# Worked steps on an antibody interface: a bacterial polymerase beta nucleotidyltransferase domain protein

## The starting pose

The target is a bacterial protein annotated as containing a polymerase beta nucleotidyltransferase domain. The binder is an antibody Fv, with a heavy chain variable domain (HC) and a light chain variable domain (LC). No laboratory measurements were used: the structures and the binding effects are all computational predictions.

Target sequence: MNALIKEKVGLFLERLSDNGITPEKAYIFGSYAKGIENRLSDIDIAIISSGLSNDRFKERIRLMKIAYSVDSRIEPVPFNSATFVEEDPLVWEILTTGMLL

Starting design: VH: QVQLQQSGAELVRPGTSVKVSCKASGYNFTHHAIEWIKQRPGQGLEWIGVIDLWFDDINYNEKFRVKATLTADKSSSTAYMQLSSLTSDDSAVYFCAREPLNYWGQGTLVTVSA VL: DIVMTQAAPSVPVTPGESVSISCRSSKSLVKSSGSSSLFWFLQRPGQSPQVLIYRASIRASGVPDRFSGSGSGTAFTLRISRVEAEDVGVYYCMQSFSDPLTFGSGTRLEIK

Computed backbone of the complex, before any changes:
Amino acid sequence: MNALIKEKVGLFLERLSDNGITPEKAYIFGSYAKGIENRLSDIDIAIISSGLSNDRFKERIRLMKIAYSVDSRIEPVPFNSATFVEEDPLVWEILTTGMLL
Amino acid sequence: QVQLQQSGAELVRPGTSVKVSCKASGYNFTHHAIEWIKQRPGQGLEWIGVIDLWFDDINYNEKFRVKATLTADKSSSTAYMQLSSLTSDDSAVYFCAREPLNYWGQGTLVTVSA
Amino acid sequence: DIVMTQAAPSVPVTPGESVSISCRSSKSLVKSSGSSSLFWFLQRPGQSPQVLIYRASIRASGVPDRFSGSGSGTAFTLRISRVEAEDVGVYYCMQSFSDPLTFGSGTRLEIK
Repeated sequence: MNALIKEKVGLFLERLSDNGITPEKAYIFGSYAKGIENRLSDIDIAIISSGLSNDRFKERIRLMKIAYSVDSRIEPVPFNSATFVEEDPLVWEILTTGMLL
Repeated sequence: QVQLQQSGAELVRPGTSVKVSCKASGYNFTHHAIEWIKQRPGQGLEWIGVIDLWFDDINYNEKFRVKATLTADKSSSTAYMQLSSLTSDDSAVYFCAREPLNYWGQGTLVTVSA
Repeated sequence: DIVMTQAAPSVPVTPGESVSISCRSSKSLVKSSGSSSLFWFLQRPGQSPQVLIYRASIRASGVPDRFSGSGSGTAFTLRISRVEAEDVGVYYCMQSFSDPLTFGSGTRLEIK
């Protein structure tokens, strides 16, 4: 993962904390984690926190508005800590192919 | 606070070249690519290409690969587009925009007239 | 290249009413994340385009909630409720799924 993407991801995580969303864990996954990205690829970031509600749609919108101030390619995927379980196929992908931040 | 200020209108002759500038302010210039878009009078929008200022990569719409040359000067936070071998089909307003098209310059009218 | 089609070149509307503007792509714009790589822009007379919607349904900062985007894959709709005089202009869809970026031909919103 290149230095600019690392910097943007770091800034995004910092702004989440500034907005009261403290990530307990965060992963990059998808094309950036697999090294097959292009300039239009989403920067897929899983955000795991007990401070995120179970309404993933509403939480995704909130996280996306924060991400837009950093880089609109950032695609945050929110997880309440209780829902970040291997039985979820997306979680399994994140754990097996993702990069812990 | 983010601003893209483009150079003024150009009236030029066929067969010549023109260079349009786009001065950026209000952010770190190398952290966002600059995209260029053409709009012919009364018509829609065409993407010309993008210059990535962090990696110094350029990607052109193939339709414009010979016509347009994208460059930048990081010390002045200015992107440039040069159009060569001008014809009447090149008469248009040209915009610069910051990736991903959420901030746009005011446009530069280029008129190619015999 | 992905072709973006806006079949209606203009749409008349009475102030205060709602209107929908359609856009279709020649290829699915759905990325692996499930998001569709689709923008909506408004260009008011004499102005630069401004982003209204990105990712098919997410309003850009400062855009009133009477603008909403919907659709996925190859078919997309911009809805404008309670149309105001300031909404006059040309609306463009654009795909950001693959280079080259391509725009629809535009739909002009006209107040009757």

Residues are numbered sequentially along each chain shown.

In the starting model, HC H31 and W54 pack on target L4, and HC F55 packs on target N2. Target R39 is ringed by acids, forming salt bridges with HC E35, HC E99 and LC D99. On the light chain side, K31 pairs with target D42, while R55 forms salt bridges with target D42 and E75 and also bonds to the backbone of S72, R73 and I74. LC I58 packs on target M64, and LC Y54 and HC N102 both pack on target Y68.

Each step below is compared with the best design so far, and only a mutation set that improves on it is carried forward.

## CDR-H1, CDR-H3 and CDR-L3, around K8 and R39

Q: The first step combines HC H31F + HC E99Q + LC D99A. How does the trio compare with the start?

A: Predicted binding is far weaker, so the starting design stays. Before the change, HC H31 packs on target L4 and its backbone bonds to K8, while HC E99 and LC D99 both form salt bridges with R39. The new model has no reliable placement, so its contacts cannot be read. A likely factor is the loss of two negative charges facing an arginine, though the step cannot separate the three mutations.

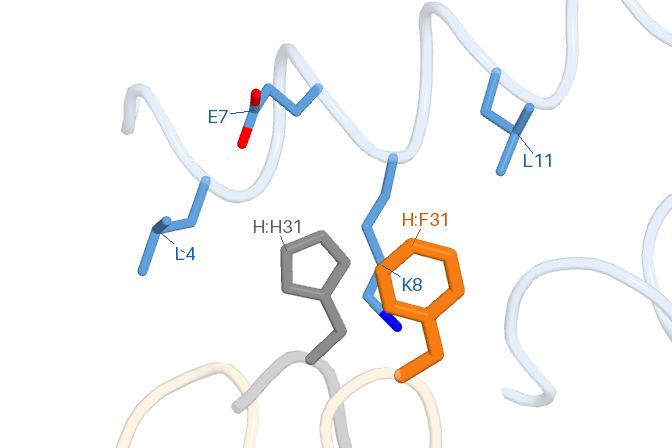
Close-up of HC H31F near target L4, E7, K8 and L11, with the old side chain gray, the new one orange and the target's residues blue. Only one of the repeated predictions is pictured each time, with dashes for its possible hydrogen bonds; some don't hold up in repeat predictions, and the text doesn't count them.

Q: Next come HC H32Y + LC S96I. What do a tyrosine in CDR-H1 and an isoleucine in CDR-L3 do?

A: Computed binding goes up by a large margin, and the pair is carried forward. HC H32 only grazes target K8 and V70, whereas Y32 packs on K8, V70 and D71 and its side chain bonds to the backbone of V70. LC I96 touches target L40 as lightly as S96 did. The contacts suggest that the larger, aromatic yet polar tyrosine matters more, but the two mutations were never tested apart.

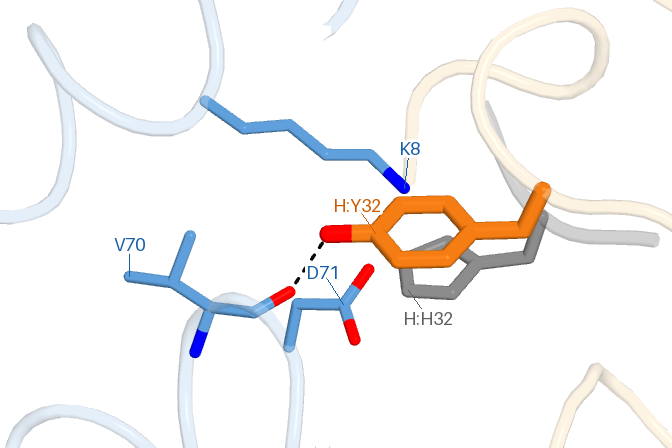
Close-up of HC H32Y near target K8, V70 and D71.

Q: Three neighbors in CDR-L3 now change together: LC F97L + LC S98R + LC D99G. What follows?

A: Predicted affinity falls steeply, and the best design so far is kept. LC F97 and S98 have only slight contact with target L40, while D99 holds a salt bridge with R39. The variant again gives no trustworthy pose. Glycine has no charge to offer R39, and S98R adds a positive charge in the same loop; either could contribute.

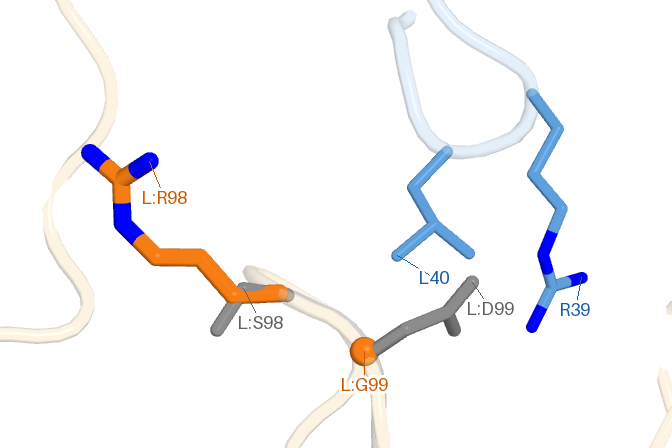
Close-up of LC D99G and S98R near target R39 and L40, with the variant laid onto the earlier design's pose.

## CDR-L1 and CDR-H2, at E93 and L4

Q: LC S33Y is a single mutation in CDR-L1. Does the larger side chain help or hurt?

A: Predicted binding is stronger, and the mutation joins the best design so far. LC S33 makes one hydrogen bond, to target D42. Y33 gives that up but packs on F29, G30, D44, L90 and E93 and bonds to E93. Since nothing else changed, the gain belongs to this mutation, probably because a large aromatic ring with a hydroxyl covers more of this mixed surface than serine can.

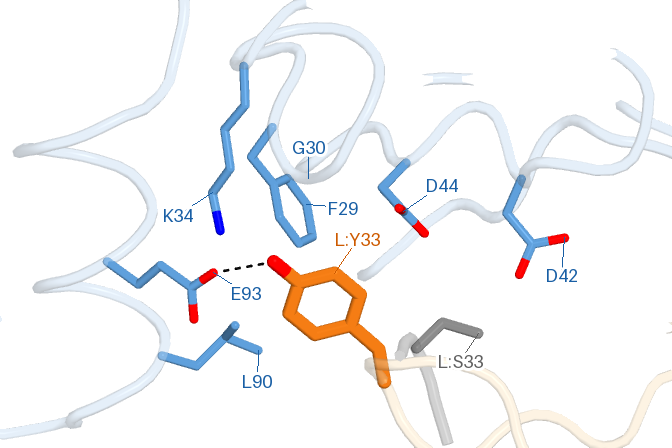
Close-up of LC S33Y near target F29, G30, K34, D42, D44, L90 and E93.

Q: HC W54T + LC A60F trades a large side chain for a small one on one chain and does the reverse on the other. What is the net effect?

A: Computed binding drops sharply, and the pair is not kept. HC W54 packs on target L4, but T54 scarcely reaches it. LC F60 packs on target Y68, as A60 did. LC I96 also loses its packing on L40, while LC S35 gains a hydrogen bond to R60. Threonine's small size probably explains the lost contact with L4, but a cost from F60 cannot be excluded.

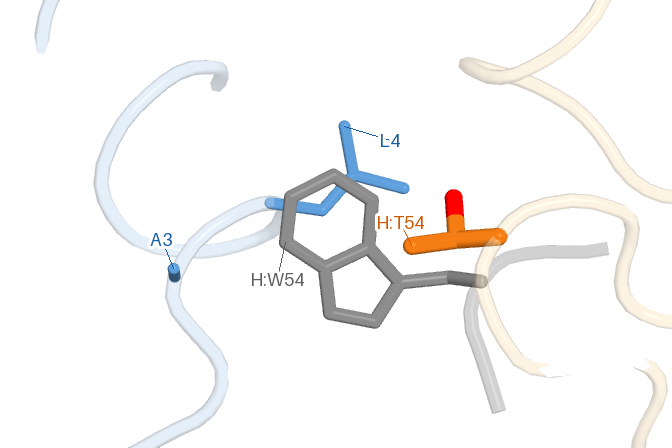
Close-up of HC W54T near target A3 and L4.

## CDR-H3, CDR-L2 and CDR-L1, from R73 to Y68

Q: HC E99F replaces an acid with an aromatic ring, and nothing else changes. How does the design respond?

A: Predicted affinity falls. In the best design so far, HC E99 forms a salt bridge with target R73, although it also sits near the like-charged D71. F99 packs on R39, L40 and R73, so it has more neighbors but no charge. The packing apparently does not make up for the lost salt bridge.

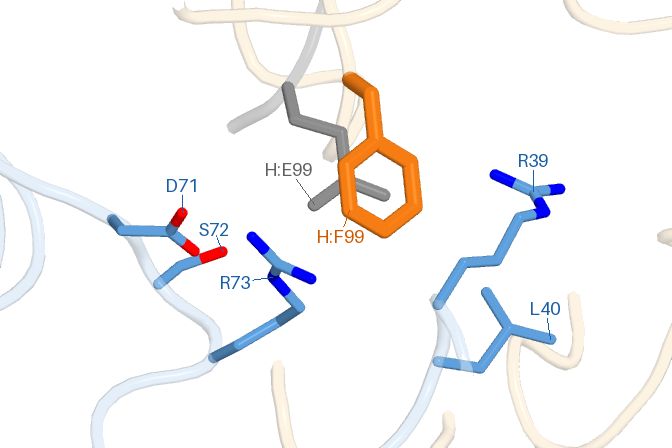
Close-up of HC E99F near target R39, L40, D71, S72 and R73.

Q: HC N102G + LC A60L + LC F97N touches three loops. Where does it land?

A: Predicted binding is stronger, and all three mutations are carried forward. HC N102 packs on target Y68, while G102 hardly meets it. LC L60 packs on Y68, as A60 did, and N97 has the same faint contact with L40 that F97 had. LC K31 regains packing on D42, and I96 loses its packing on L40. Leucine's larger greasy surface against Y68 may help, but the credit is shared.

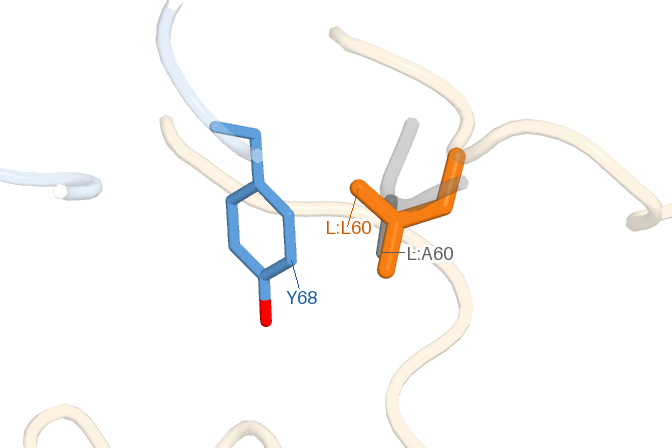
Close-up of LC A60L near target Y68.

Q: HC E99P + LC Y33W alters one residue on each chain. What does the model predict?

A: Computed binding goes down a great deal, so neither mutation stays. HC P99 has no steady contact with the target, and the salt bridge to R73 is gone. LC W33 still packs on F29, D44, L90 and E93 and adds E75, but it loses G30 and swaps its hydrogen bond to E93 for one to D44. The missing charge at HC 99 is the likelier problem, in line with E99F; the tryptophan's share is unknown.

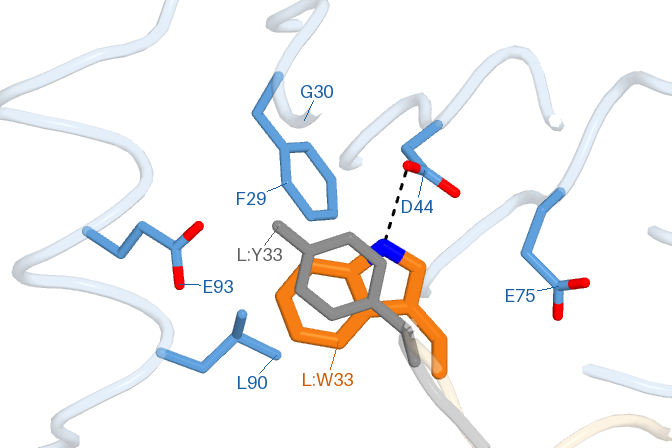
Close-up of LC Y33W near target F29, G30, D44, E75, L90 and E93.

## CDR-L3, CDR-H1 and CDR-H2, at the edges

Q: LC S98H is tested alone. Does a larger polar ring matter here?

A: Predicted binding is essentially unchanged, and the best design so far stays. Both LC S98 and H98 make only marginal contact with target L40. A position that barely meets the target probably has little to gain or lose from such a swap.

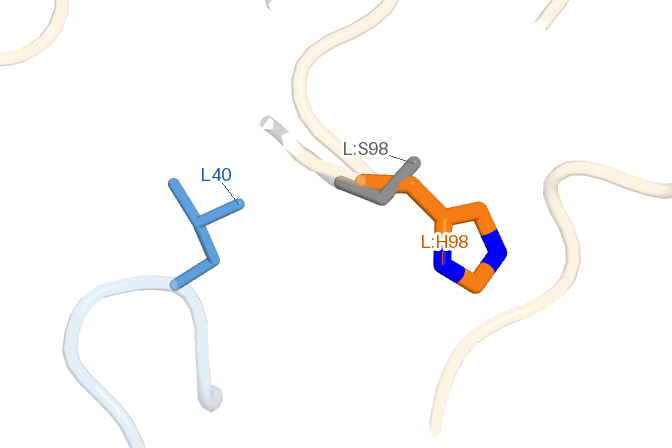
Close-up of LC S98H near target L40.

Q: HC H31N + HC G102D + LC N97F puts a phenylalanine back at LC 97 and brings in two polar residues. What is the result?

A: Predicted affinity falls, and the set is dropped. Yet HC N31 keeps its packing on target L4 and its backbone bond to K8, and adds a hydrogen bond to E7. HC D102 packs on Y68, where G102 hardly touched it, and LC F97 remains marginal. HC E99 even gains a salt bridge with R39. The contacts do not explain the loss.

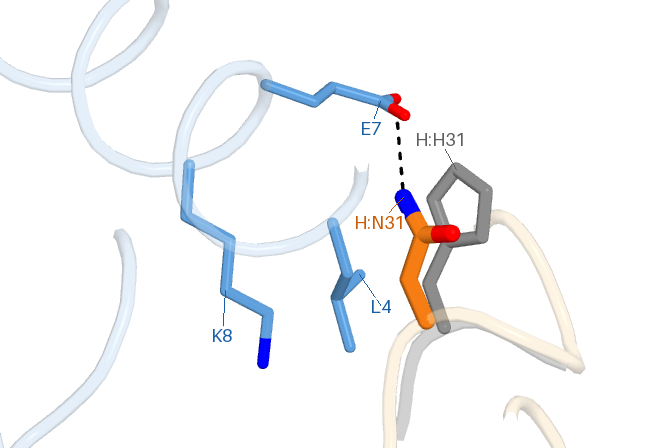
Close-up of HC H31N near target L4, E7 and K8.

Q: HC V50L enlarges a greasy side chain in CDR-H2. Does it change the outcome?

A: Computed binding stays level, and V50 is retained. Both residues pack on target R39. Around them, HC E99 gains a salt bridge with R39 and packing on R73, while HC P100 loses its packing on S72. These shifts may offset one another.

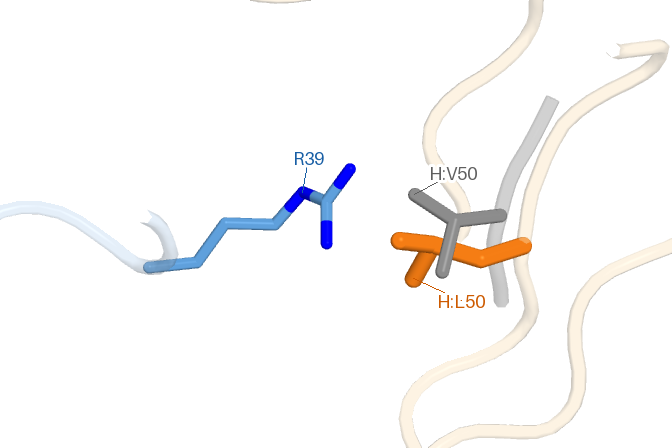
Close-up of HC V50L near target R39.

Q: HC W54F + HC P100Q + LC I96F changes three contact positions. Do they add up to a difference?

A: There is no clear change in predicted binding, and the best design so far is kept. HC F54 packs on target L4, as W54 does. HC Q100 packs on S72 and R73 and bonds to D71 and the backbone of S72, while LC F96 packs on L40 and R73. The extra contacts bring no net gain. At HC 54, an aromatic ring seems to be enough to hold L4.

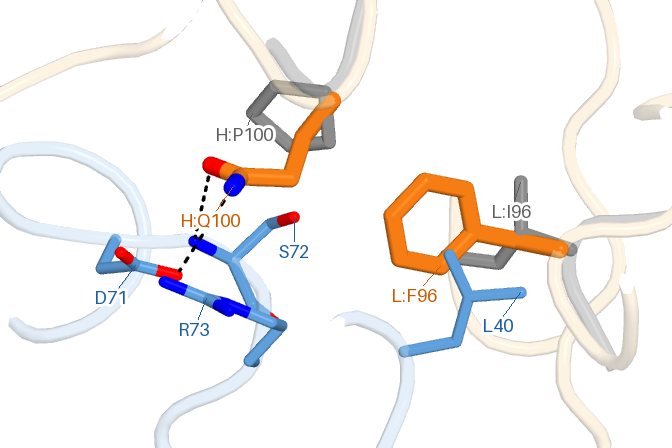
Close-up of HC P100Q and LC I96F near target L40, D71, S72 and R73.

## CDR-L2, the light chain framework and R39

Q: LC R55A + LC I58L + LC R59L makes part of CDR-L2 less charged. What happens?

A: Predicted binding is weaker, and the set is rejected. LC R55 loses its salt bridges with target D42 and E75 and its bonds to the backbone of S72 and R73; A55 only brushes M64. LC L58 packs on M64 and adds I61, and L59 removes a positive charge near K65. The loss of R55's charge is the most plausible cause, since the other two changes look harmless in the contacts.

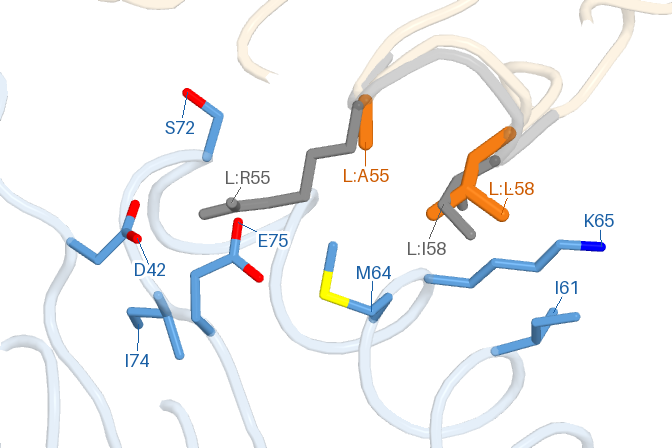
Close-up of LC R55A and I58L near target D42, I61, M64, K65, S72, I74 and E75.

Q: HC E35Y + LC Y54R + LC D99Y exchanges two acids and a tyrosine. Can the interface absorb it?

A: Predicted affinity falls heavily, and no dependable pose emerges. Beforehand, HC E35 scarcely meets target R39, LC D99 has its salt bridge with R39, and LC Y54 packs on M64, Y68 and S72 and bonds to the backbone of M64. Losing the acid at LC 99 and the aromatic ring at LC 54 may both contribute, but the step cannot divide the blame.

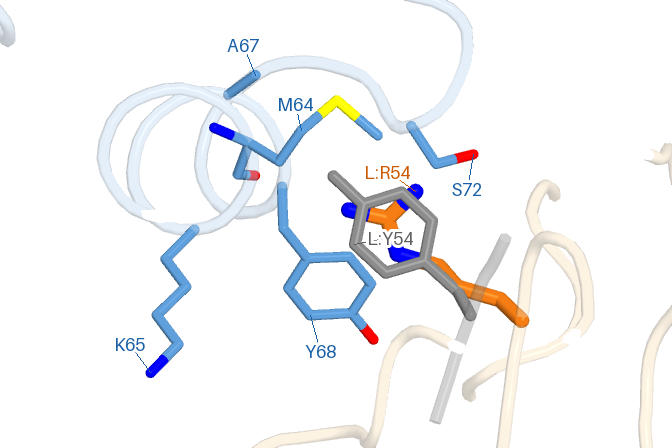
Close-up of LC Y54R near target M64, K65, A67, Y68 and S72.

Q: HC Y32W + LC I96W + LC L101W introduces three tryptophans. Does the added bulk pay?

A: Computed binding goes down, and the trio is left out. HC W32 still packs on target K8 and bonds to the backbone of V70, and LC W101 still packs on L40. LC W96 lightly touches L40, D42, S72 and R73. HC V50 loses its packing on R39. With the main contacts largely intact, the contacts give no firm reason for the drop.

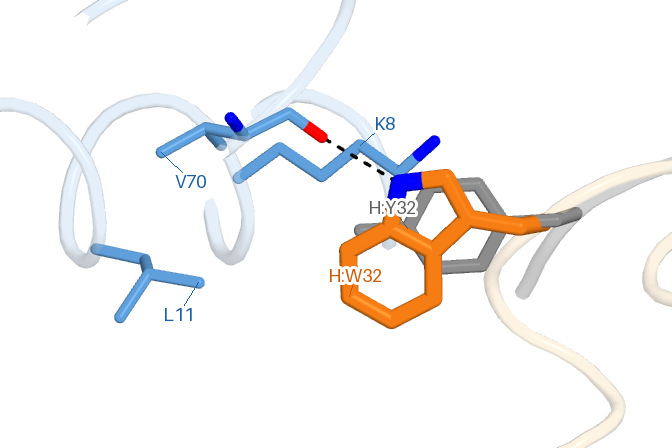
Close-up of HC Y32W near target K8, L11 and V70.

Q: LC Y54L + LC S98R + LC D99Y revisits three light chain positions. How does it fare?

A: Predicted binding is weaker, and the best design so far stands. LC L54 keeps its packing on target Y68 but loses M64, S72 and the bond to the backbone of M64. LC Y99 replaces the salt bridge to R39 with a hydrogen bond and packs on L40. HC D52 and E99 gain salt bridges with R39, yet these do not rescue the design. Leucine's lack of a polar group at LC 54 is one plausible cost.

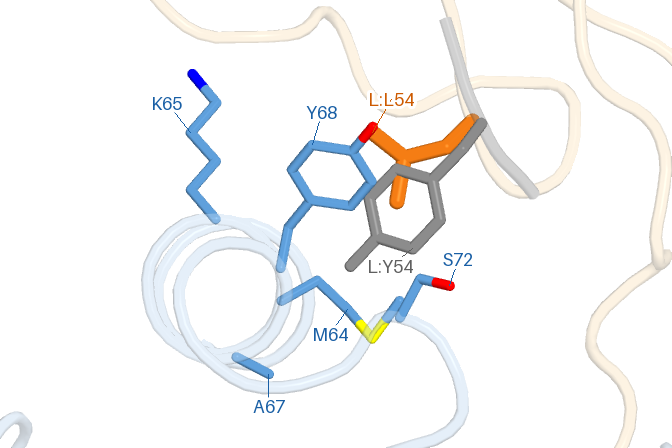
Close-up of LC Y54L near target M64, K65, A67, Y68 and S72.

## The whole interface

The overall best is the design reached with HC N102G + LC A60L + LC F97N, which also carries HC H32Y, LC S96I and LC S33Y. Its predicted binding is far stronger than that of the start.

Final design: VH: QVQLQQSGAELVRPGTSVKVSCKASGYNFTHYAIEWIKQRPGQGLEWIGVIDLWFDDINYNEKFRVKATLTADKSSSTAYMQLSSLTSDDSAVYFCAREPLGYWGQGTLVTVSA VL: DIVMTQAAPSVPVTPGESVSISCRSSKSLVKSYGSSSLFWFLQRPGQSPQVLIYRASIRLSGVPDRFSGSGSGTAFTLRISRVEAEDVGVYYCMQINSDPLTFGSGTRLEIK

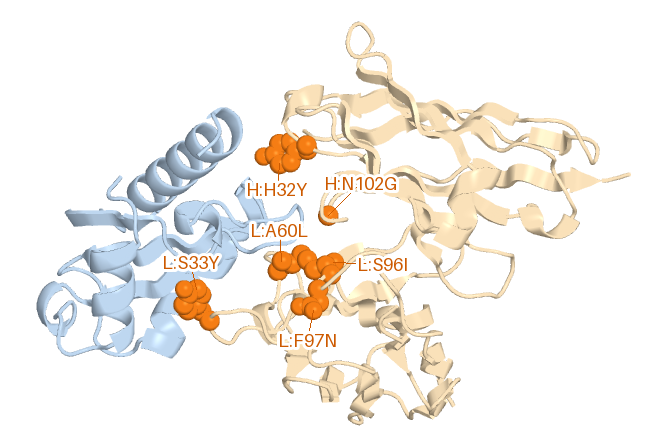
The whole final complex, with the target pale blue, the binder pale orange and the side chains that differ from the start shown as orange spheres.

## What this target wants from a binder

The predictions favor acids facing target R39 and R73. HC E99 is the better supported: phenylalanine alone weakens predicted binding, and glutamine and proline appear only in losing sets. LC D99 also looks worth keeping, since alanine, glycine and tyrosine all came with losses, though always beside other mutations.

They also favor aromatic residues with a polar group at two places. LC Y33 is the clearest gain, reaching F29, L90 and E93. HC Y32, against K8 and V70, came with a large gain shared with LC S96I. Tryptophan appears at each position only in a weaker set, so it is a doubtful upgrade. LC Y54 likewise seems better left as tyrosine.

At HC 54, an aromatic ring suits L4, while threonine loses that contact. LC R55 answers the acids D42 and E75, and removing it is a likely mistake. A greasy residue at LC 60 fits against Y68, with leucine part of a winning set. HC V50 tolerates leucine, and LC S98 tolerates histidine.

The main things to avoid are stripping charge from the salt bridges and counting contacts as proof of improvement: several sets gained contacts without gaining predicted affinity.